# Substitutions in a minibinder for a bS18 acetyltransferase

Our target is the [ribosomal protein bS18]-alanine N-acetyltransferase from an unclassified member of the Elusimicrobiota.

Target sequence: MRQAVIEPLTEADISQIVEIENESFPDPWSKEKFRQELVLKFSYFFTAKIGEEITGYIGLWHIADEGNIVSLAVKKNRRKEGIASQLLGHVMNFAHQKGILDLYLEVRLKNLPAQNLYTKFGFEAVYKRTAYYGDDDALVMHKRIK

Starting binder, 86 residues: SKKSRFEKFLLKLYERFKALAEQIAKKPGKDKLLKEVDKLLKRHLKLFKEVAESGGKSESVKKLADELEAKMKEAAKETKAKIEAQ

A model of the two together, with the target as the first chain:
Amino acid sequence: MRQAVIEPLTEADISQIVEIENESFPDPWSKEKFRQELVLKFSYFFTAKIGEEITGYIGLWHIADEGNIVSLAVKKNRRKEGIASQLLGHVMNFAHQKGILDLYLEVRLKNLPAQNLYTKFGFEAVYKRTAYYGDDDALVMHKRIK
Amino acid sequence: SKKSRFEKFLLKLYERFKALAEQIAKKPGKDKLLKEVDKLLKRHLKLFKEVAESGGKSESVKKLADELEAKMKEAAKETKAKIEAQ
């Protein structure tokens, strides 16, 4: 299995990113929202590619002294190949080089596989956000990067 | 009816501030906790300022940031009063 190459997101990537987003989330971001991320000074998105195929992506917002992982998705038929771990490891190294010491993210309370992934990378649960308007609570997780 | 990603992020930060302030109020050690609440407030006000400045020229983002900043200041005052009453 070829290892994925991790690169910054570009305009050319957005059509494939949206396909992954649509299959991964119930309220997916549009093409325009991803295009806007390319011009936001605090937004850093990375893709995982095998050849011309985008297999996953991760997004980080660097605001003030902290990072927020705002998106992490892997193509459905590419899961269990270590792509999410590669993306997360890349973003954590990137955050460290930027001087970010605190990372936050949210994950659905029912999404145990994603929670287990984040725990493996040293994230810890901090509190639960009650889904006031939705059908599932989110777990807020935090990691201090040394 | 539809909140921007910046407005959604401000609401998340507000909820985080409240949750962490409540956790602080449950700890022992009165004087240290008052300083922790002040540090938490300062950090979140800085985050709000940077999101509002980076969220473009949206008046709705700016208005929400101002509203939630006022709510965070009031919540910090209430949290400190709870700590002092222990």

Every structure and every change in binding we discuss is a computer prediction, and none comes from a laboratory measurement.

## E50Q

We begin with E50Q, in the binder's second helix, and the predicted effect is neutral. Glu50 rests against the target's Ala64 and forms a hydrogen bond to its backbone. Glutamine has nearly the same shape without the charge, and it makes the same contacts. So the negative charge seems dispensable here. The starting design remains the parent sequence, the best design so far, on which we build each new mutant.

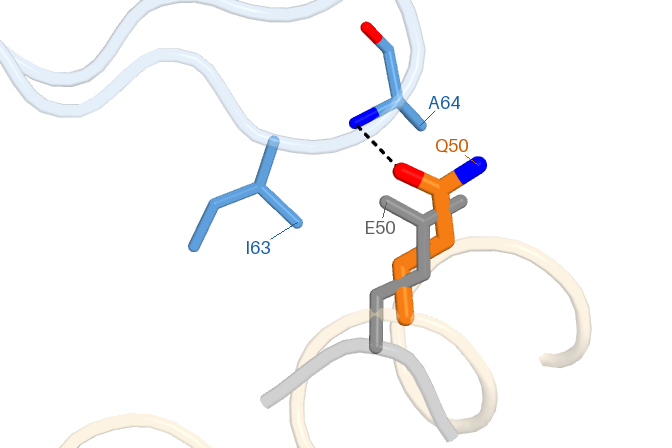
E50Q beside the target's Ile63 and Ala64, with the old side chain in gray, the new one in orange and the target's residues in blue. In every panel, a dashed line is a polar contact in that particular model; the text follows the consensus of the predictions, so the two can differ.

## S60A

Next comes S60A, which makes no real difference to predicted binding. This position is in the binder's third helix, where neither serine nor alanine has a steady contact with the target. Alanine generally suits a helix better than serine does, but no benefit shows at the interface, and we keep the serine.

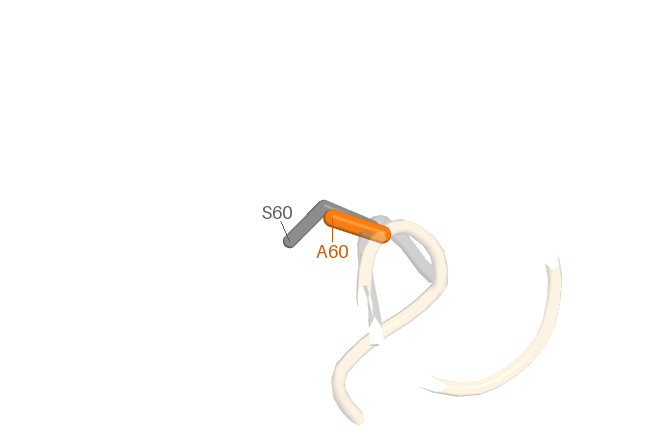
The binder's S60A substitution, with no target residue near enough to be drawn.

## E15Q

For E15Q, in the first helix, the predicted effect is again neutral. The binder's Glu15 forms a salt bridge with the target's Arg129. Glutamine gives up that charge pairing but still lies against the arginine. We might expect a lost salt bridge to cost something, yet this one appears to contribute little that simple contact cannot supply. The parent sequence is unchanged.

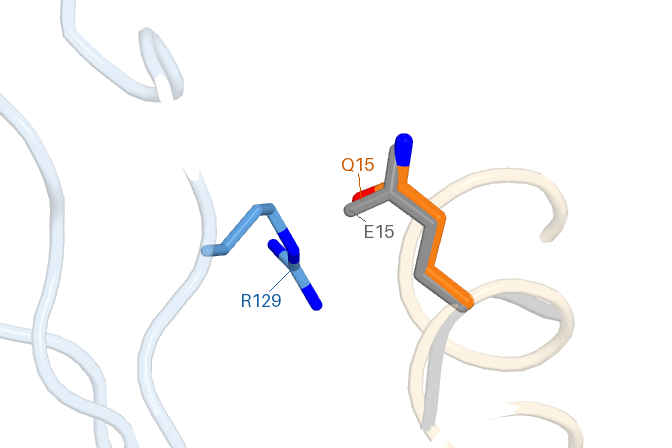
E15Q next to the target's Arg129.

## F9L

The F9L mutant has a negative predicted effect. Phe9, in the binder's first helix, sits against Trp61, Ile63 and Asn68 on the target's strands. Leucine holds on to Trp61 and Ile63 but no longer reaches Asn68, which instead gains a hydrogen bond from the binder's Lys12. That new bond is evidently not enough. A reasonable inference is that the broad, flat ring covers this patch better than a smaller, branched side chain does, and phenylalanine stays.

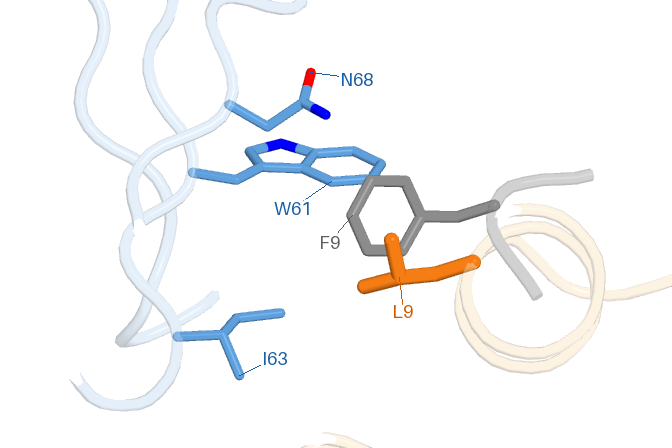
F9L with the target's Trp61, Ile63 and Asn68.

## F6I, E15M, R16D and E50D

Now we take F6I, E15M, R16D and E50D together, and the predicted effect is strongly negative. The mutant has no reliable placement on the target, so we can only look at what the old residues were doing.

The binder's Phe6 lies on the target's Leu40 and Phe42, Glu15 pairs with Arg129, and Glu50 bonds to the backbone of Ala64. Arg16 forms a salt bridge with the target's Glu66 and leans on Tyr104 and Tyr127. An aspartate there would face a like charge, which makes R16D a natural suspect, but this mutant cannot separate the substitutions. None is carried forward.

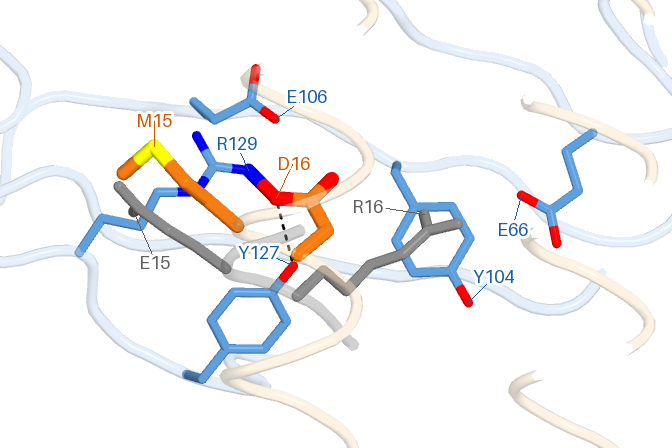
R16D and E15M with the target's Glu66, Tyr104, Glu106, Tyr127 and Arg129.

## E15H

With E15H, the predicted effect is positive. The binder again gives up its salt bridge to the target's Arg129, but histidine lies against both that arginine and the target's Tyr132. Compare glutamine, which touches only Arg129 and changes nothing overall. The imidazole ring offers a flat face to neighbouring side chains, and its added contact with the tyrosine may account for the gain. This mutant becomes the parent sequence, and we carry His15 forward.

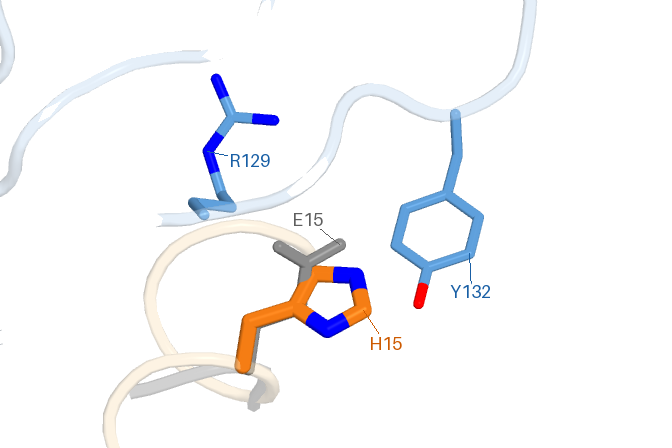
E15H alongside the target's Arg129 and Tyr132.

## F6Y

Adding a hydroxyl with F6Y gives a negative predicted effect. In the new parent sequence, Phe6 of the first helix nestles against the target's Leu40, Phe42 and Trp61. Tyrosine retains only Phe42, which suggests that a polar tip fits poorly among these hydrophobic side chains.

The changes spread further. The binder's Arg5 loses touch with the target's Trp29, and Arg16 loses a backbone hydrogen bond to Tyr127. In exchange, the binder's Arg43 gains a salt bridge with Asp65, and Lys12 is no longer close to the like charge of Arg129. On balance the trade is unfavorable, so we keep Phe6.

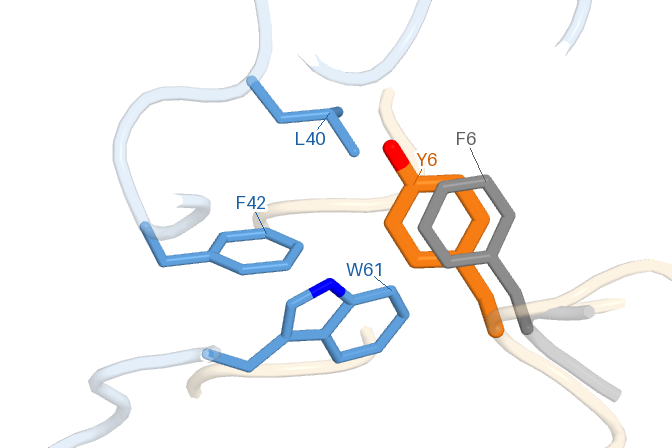
F6Y with the target's Leu40, Phe42 and Trp61.

## K3T, F9I, R16F and E50V

The combination of K3T, F9I, R16F and E50V has a strongly negative predicted effect. No trustworthy arrangement of the complex emerges. In the parent sequence, Lys3, in a loop at the start of the binder, touches the target's Tyr133, while Phe9 covers the patch around Trp61, Arg16 pairs with Glu66, and Glu50 bonds to the backbone of Ala64. This mutant removes a ring, a salt bridge and a hydrogen-bonding side chain all at once. We cannot apportion the loss, and the whole set is dropped.

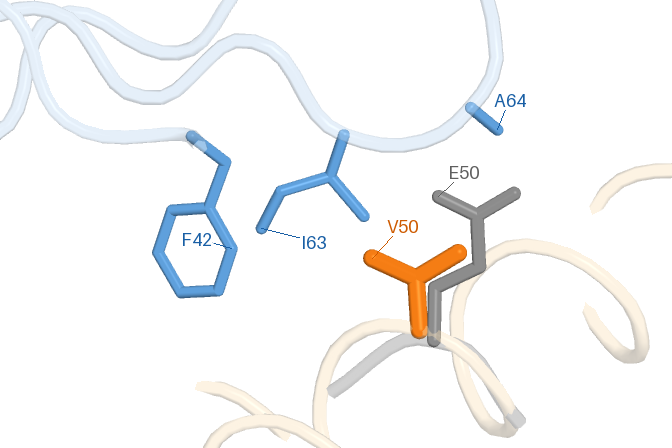
E50V near the target's Phe42, Ile63 and Ala64, with the mutant laid onto the earlier design's pose.

## R16E

On its own, R16E is strongly negative in the prediction. Recall what Arg16 does from the binder's first helix: it pairs with the target's Glu66, lies against Tyr104 and Tyr127, and makes a backbone hydrogen bond to Tyr127. With glutamate, the binder has no dependable position on the target. Reversing the charge probably turns attraction to Glu66 into repulsion, and it also removes the flat guanidinium group that suits aromatic neighbours. We retain arginine.

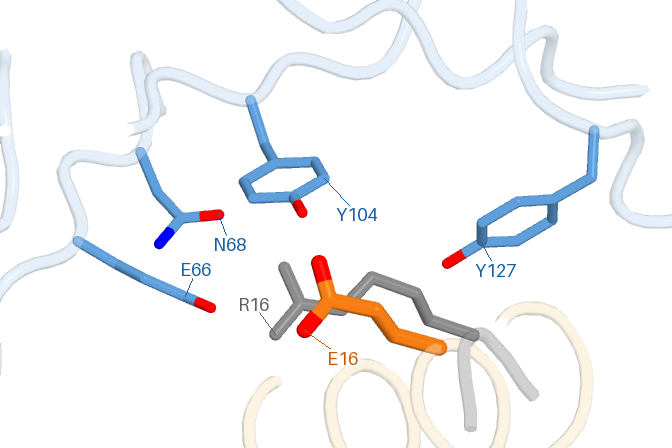
R16E among the target's Glu66, Asn68, Tyr104 and Tyr127.

## G56P

The predicted effect of G56P is neutral. Gly56 lies in the loop after the binder's second helix and has no steady target contact, and proline only grazes the target's Leu40. Elsewhere, the binder's Arg5 picks up contact with Lys33, Glu50 picks up Ile63, and Lys12 is no longer near the target's Arg129. These adjustments add up to no clear advantage. The loop seems to tolerate a stiffer residue, but the parent sequence keeps its glycine.

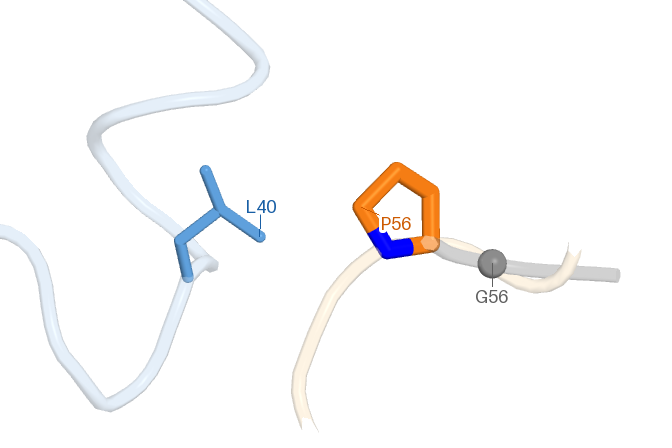
G56P near the target's Leu40.

## R16H

When we make R16H, the predicted effect is strongly negative. The complex is too uncertain for us to read any new contacts. Histidine could in principle stack with the target's Tyr104 and Tyr127, but it is shorter than arginine and mostly uncharged at neutral pH, so it is poorly equipped to pair with Glu66. Simply avoiding a negative charge at this binder position is apparently insufficient. Arg16 stays.

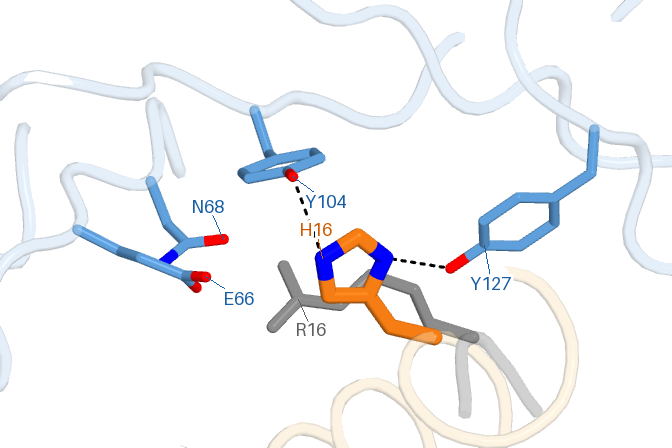
R16H with the target's Glu66, Asn68, Tyr104 and Tyr127.

## R16K

R16K preserves the positive charge, and its predicted effect is strongly negative. This time we do have contacts to examine. Lysine still forms the salt bridge with the target's Glu66 and still touches Tyr104 and Tyr127. What goes missing is the backbone hydrogen bond to Tyr127, along with the contact between the binder's Phe6 and the target's Trp61.

Those differences do not fully explain so large a drop. Taking glutamate, histidine and lysine together, we can infer that the site favors arginine's particular combination of reach, charge and a flat hydrogen-bonding group. The parent sequence stands.

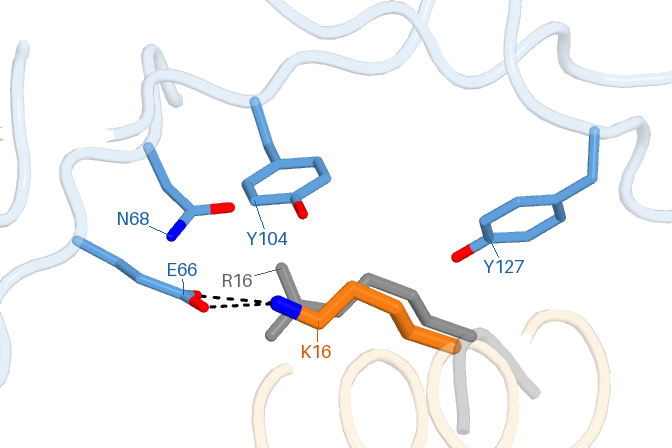
R16K beside the target's Glu66, Asn68, Tyr104 and Tyr127.

## F9D

For F9D we see a strongly negative predicted effect. The binder loses the ring that covers the target's Trp61, Ile63 and Asn68, and it no longer settles into a credible binding position. Aspartate is short and charged, so it would leave this largely hydrophobic patch uncovered and be costly to shield from water. That fits with leucine, which keeps the hydrophobic character and does less harm. We hold on to Phe9.

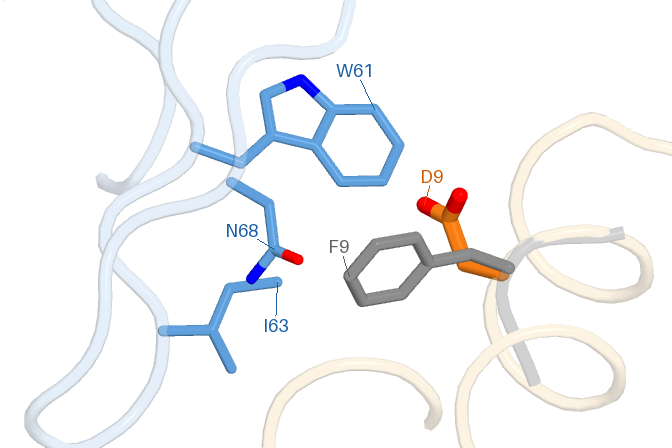
F9D at the target's Trp61, Ile63 and Asn68, with the mutant laid onto the earlier design's pose.

## L47I

L47I, in the second helix, comes out neutral in the prediction. The binder's Leu47 touches the target's Ile63, Ala64 and Glu66, and isoleucine keeps Ile63 and Glu66. Nearby, the binder's Glu50 gives up both its contact and its hydrogen bond with Ala64 and meets Ile63 instead, while Phe6 loses the target's Phe42. Either hydrophobic isomer seems to serve, and the bond to Ala64 looks expendable. With nothing gained, leucine remains.

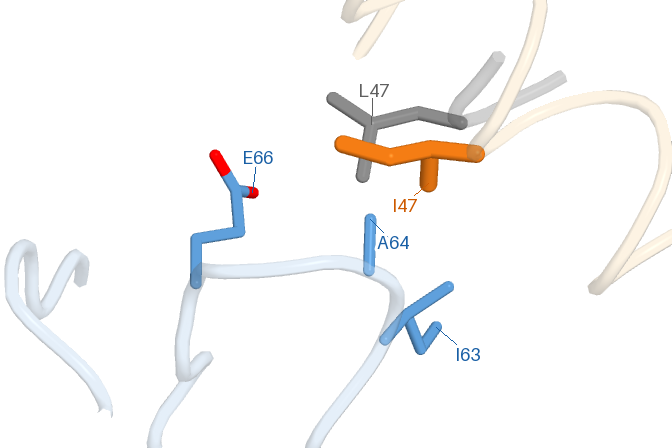
L47I against the target's Ile63, Ala64 and Glu66.

## F9Y

Back in the first helix, F9Y has a negative predicted effect. Tyrosine touches the same target residues as phenylalanine: Trp61, Ile63 and Asn68. The differences appear further along the binder, where Arg16 loses its backbone hydrogen bond to Tyr127 and Lys12 is no longer close to the target's Arg129. The local contacts do not explain the result, though the hydroxyl may nudge the helix out of register with its partners. We keep phenylalanine, which does better here than leucine, aspartate or tyrosine.

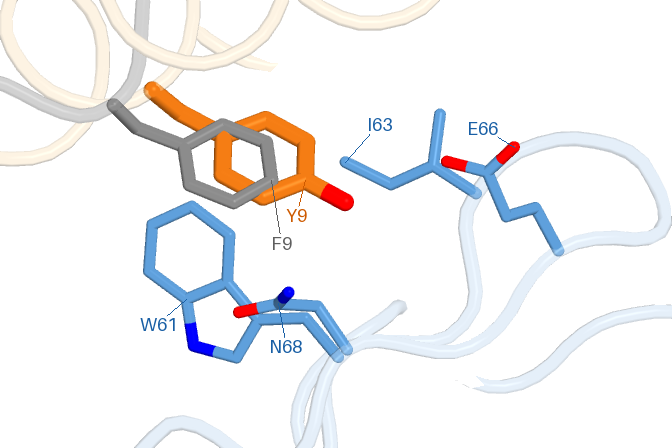
F9Y with the target's Trp61, Ile63, Glu66 and Asn68.

## F9I, K12E, K46M and L47Y

Together, F9I, K12E, K46M and L47Y give a strongly negative predicted effect. We get no convincing model of the bound mutant. On the binder's first helix, it loses the Phe9 ring and reverses the charge of Lys12, which pairs with the target's Glu106 while sitting near Arg129. On the second, it replaces Lys46, which touches the target's Ala64, and puts a bulky ring where Leu47 meets Ile63, Ala64 and Glu66. Given the other mutants at position 9, F9I plausibly contributes, but no substitution is isolated here. The parent sequence is unchanged.

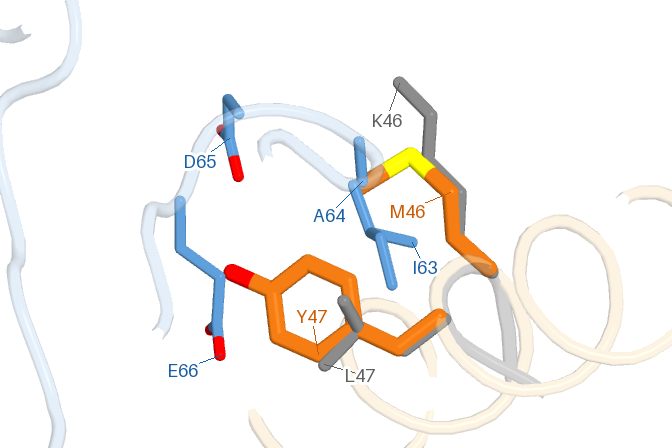
L47Y and K46M near the target's Ile63, Ala64, Asp65 and Glu66, with the mutant laid onto the earlier design's pose.

## E50T, V51F, S54Y and G55L

For E50T, V51F, S54Y and G55L, at the end of the second helix and in the following loop, the predicted effect is positive. The binder's Val51 touches only the target's Ile63, whereas Phe51 reaches Phe42, Trp61 and Ile63. Tyr54 keeps serine's contact with Phe42, now with a ring, and Leu55 also meets Phe42, where glycine has no steady contact. Thr50 trades the contact and hydrogen bond with Ala64 for contact with Ile63.

Elsewhere, the binder's Arg5 gains contact with the target's Lys33 and a hydrogen bond to its backbone, Phe6 gains Gln36, and Leu47 loses Ala64. Fuller coverage of the hydrophobic surface around Phe42 is a likely explanation, although we cannot credit any single substitution. All four are carried forward.

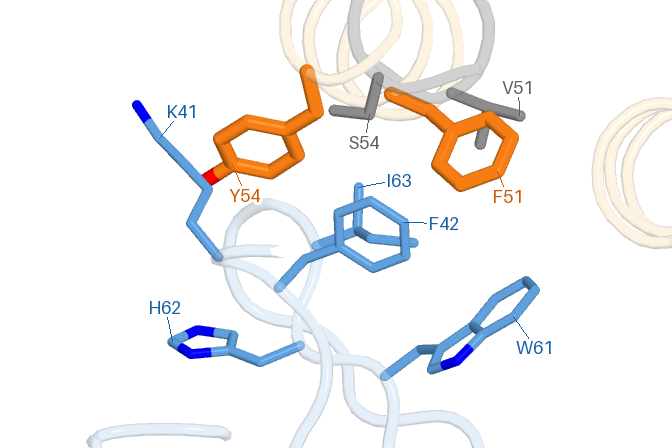
V51F and S54Y with the target's Lys41, Phe42, Trp61, His62 and Ile63.

## The resulting design

That mutant is our best design overall. It carries E15H, E50T, V51F, S54Y and G55L, its modelled interface is confident, and its predicted binding is far better than that of the starting design.

Final sequence: SKKSRFEKFLLKLYHRFKALAEQIAKKPGKDKLLKEVDKLLKRHLKLFKTFAEYLGKSESVKKLADELEAKMKEAAKETKAKIEAQ

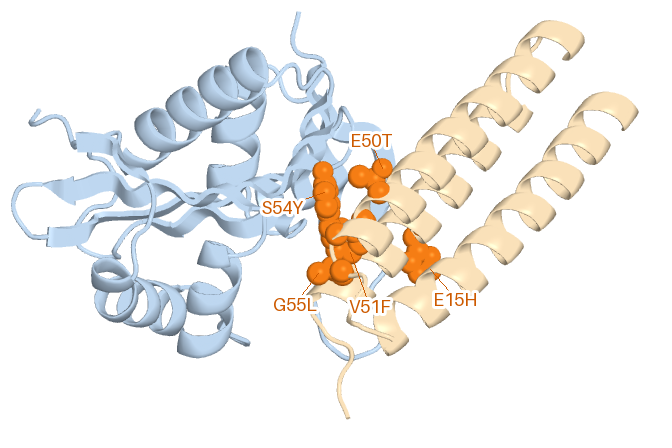
The whole final complex, with the target in pale blue, the binder in pale orange and the side chains that differ from the start as orange spheres.

## What this target wants

The predictions favor generous hydrophobic coverage of the target's Leu40, Phe42, Trp61 and Ile63. On the binder, that means phenylalanine at positions 6 and 9, leucine or isoleucine at 47, and Thr50, Phe51, Tyr54 and Leu55 as a group.

They also favor arginine specifically at binder position 16, facing the target's Glu66, Tyr104 and Tyr127. Other binder cations meet target acids: Arg5 with Glu37, Lys12 with Glu106, and Arg43 with Glu66 and Asp102. None of these three is tested alone, so their importance is inferred from contacts. Histidine is favored at binder position 15, although it makes no steady contact in the final model, which leaves its role uncertain.

As for what to avoid, the predictions argue against replacing the binder's Arg16, even with lysine, against adding a hydroxyl to Phe6 or Phe9, and against putting a smaller or charged side chain at position 9.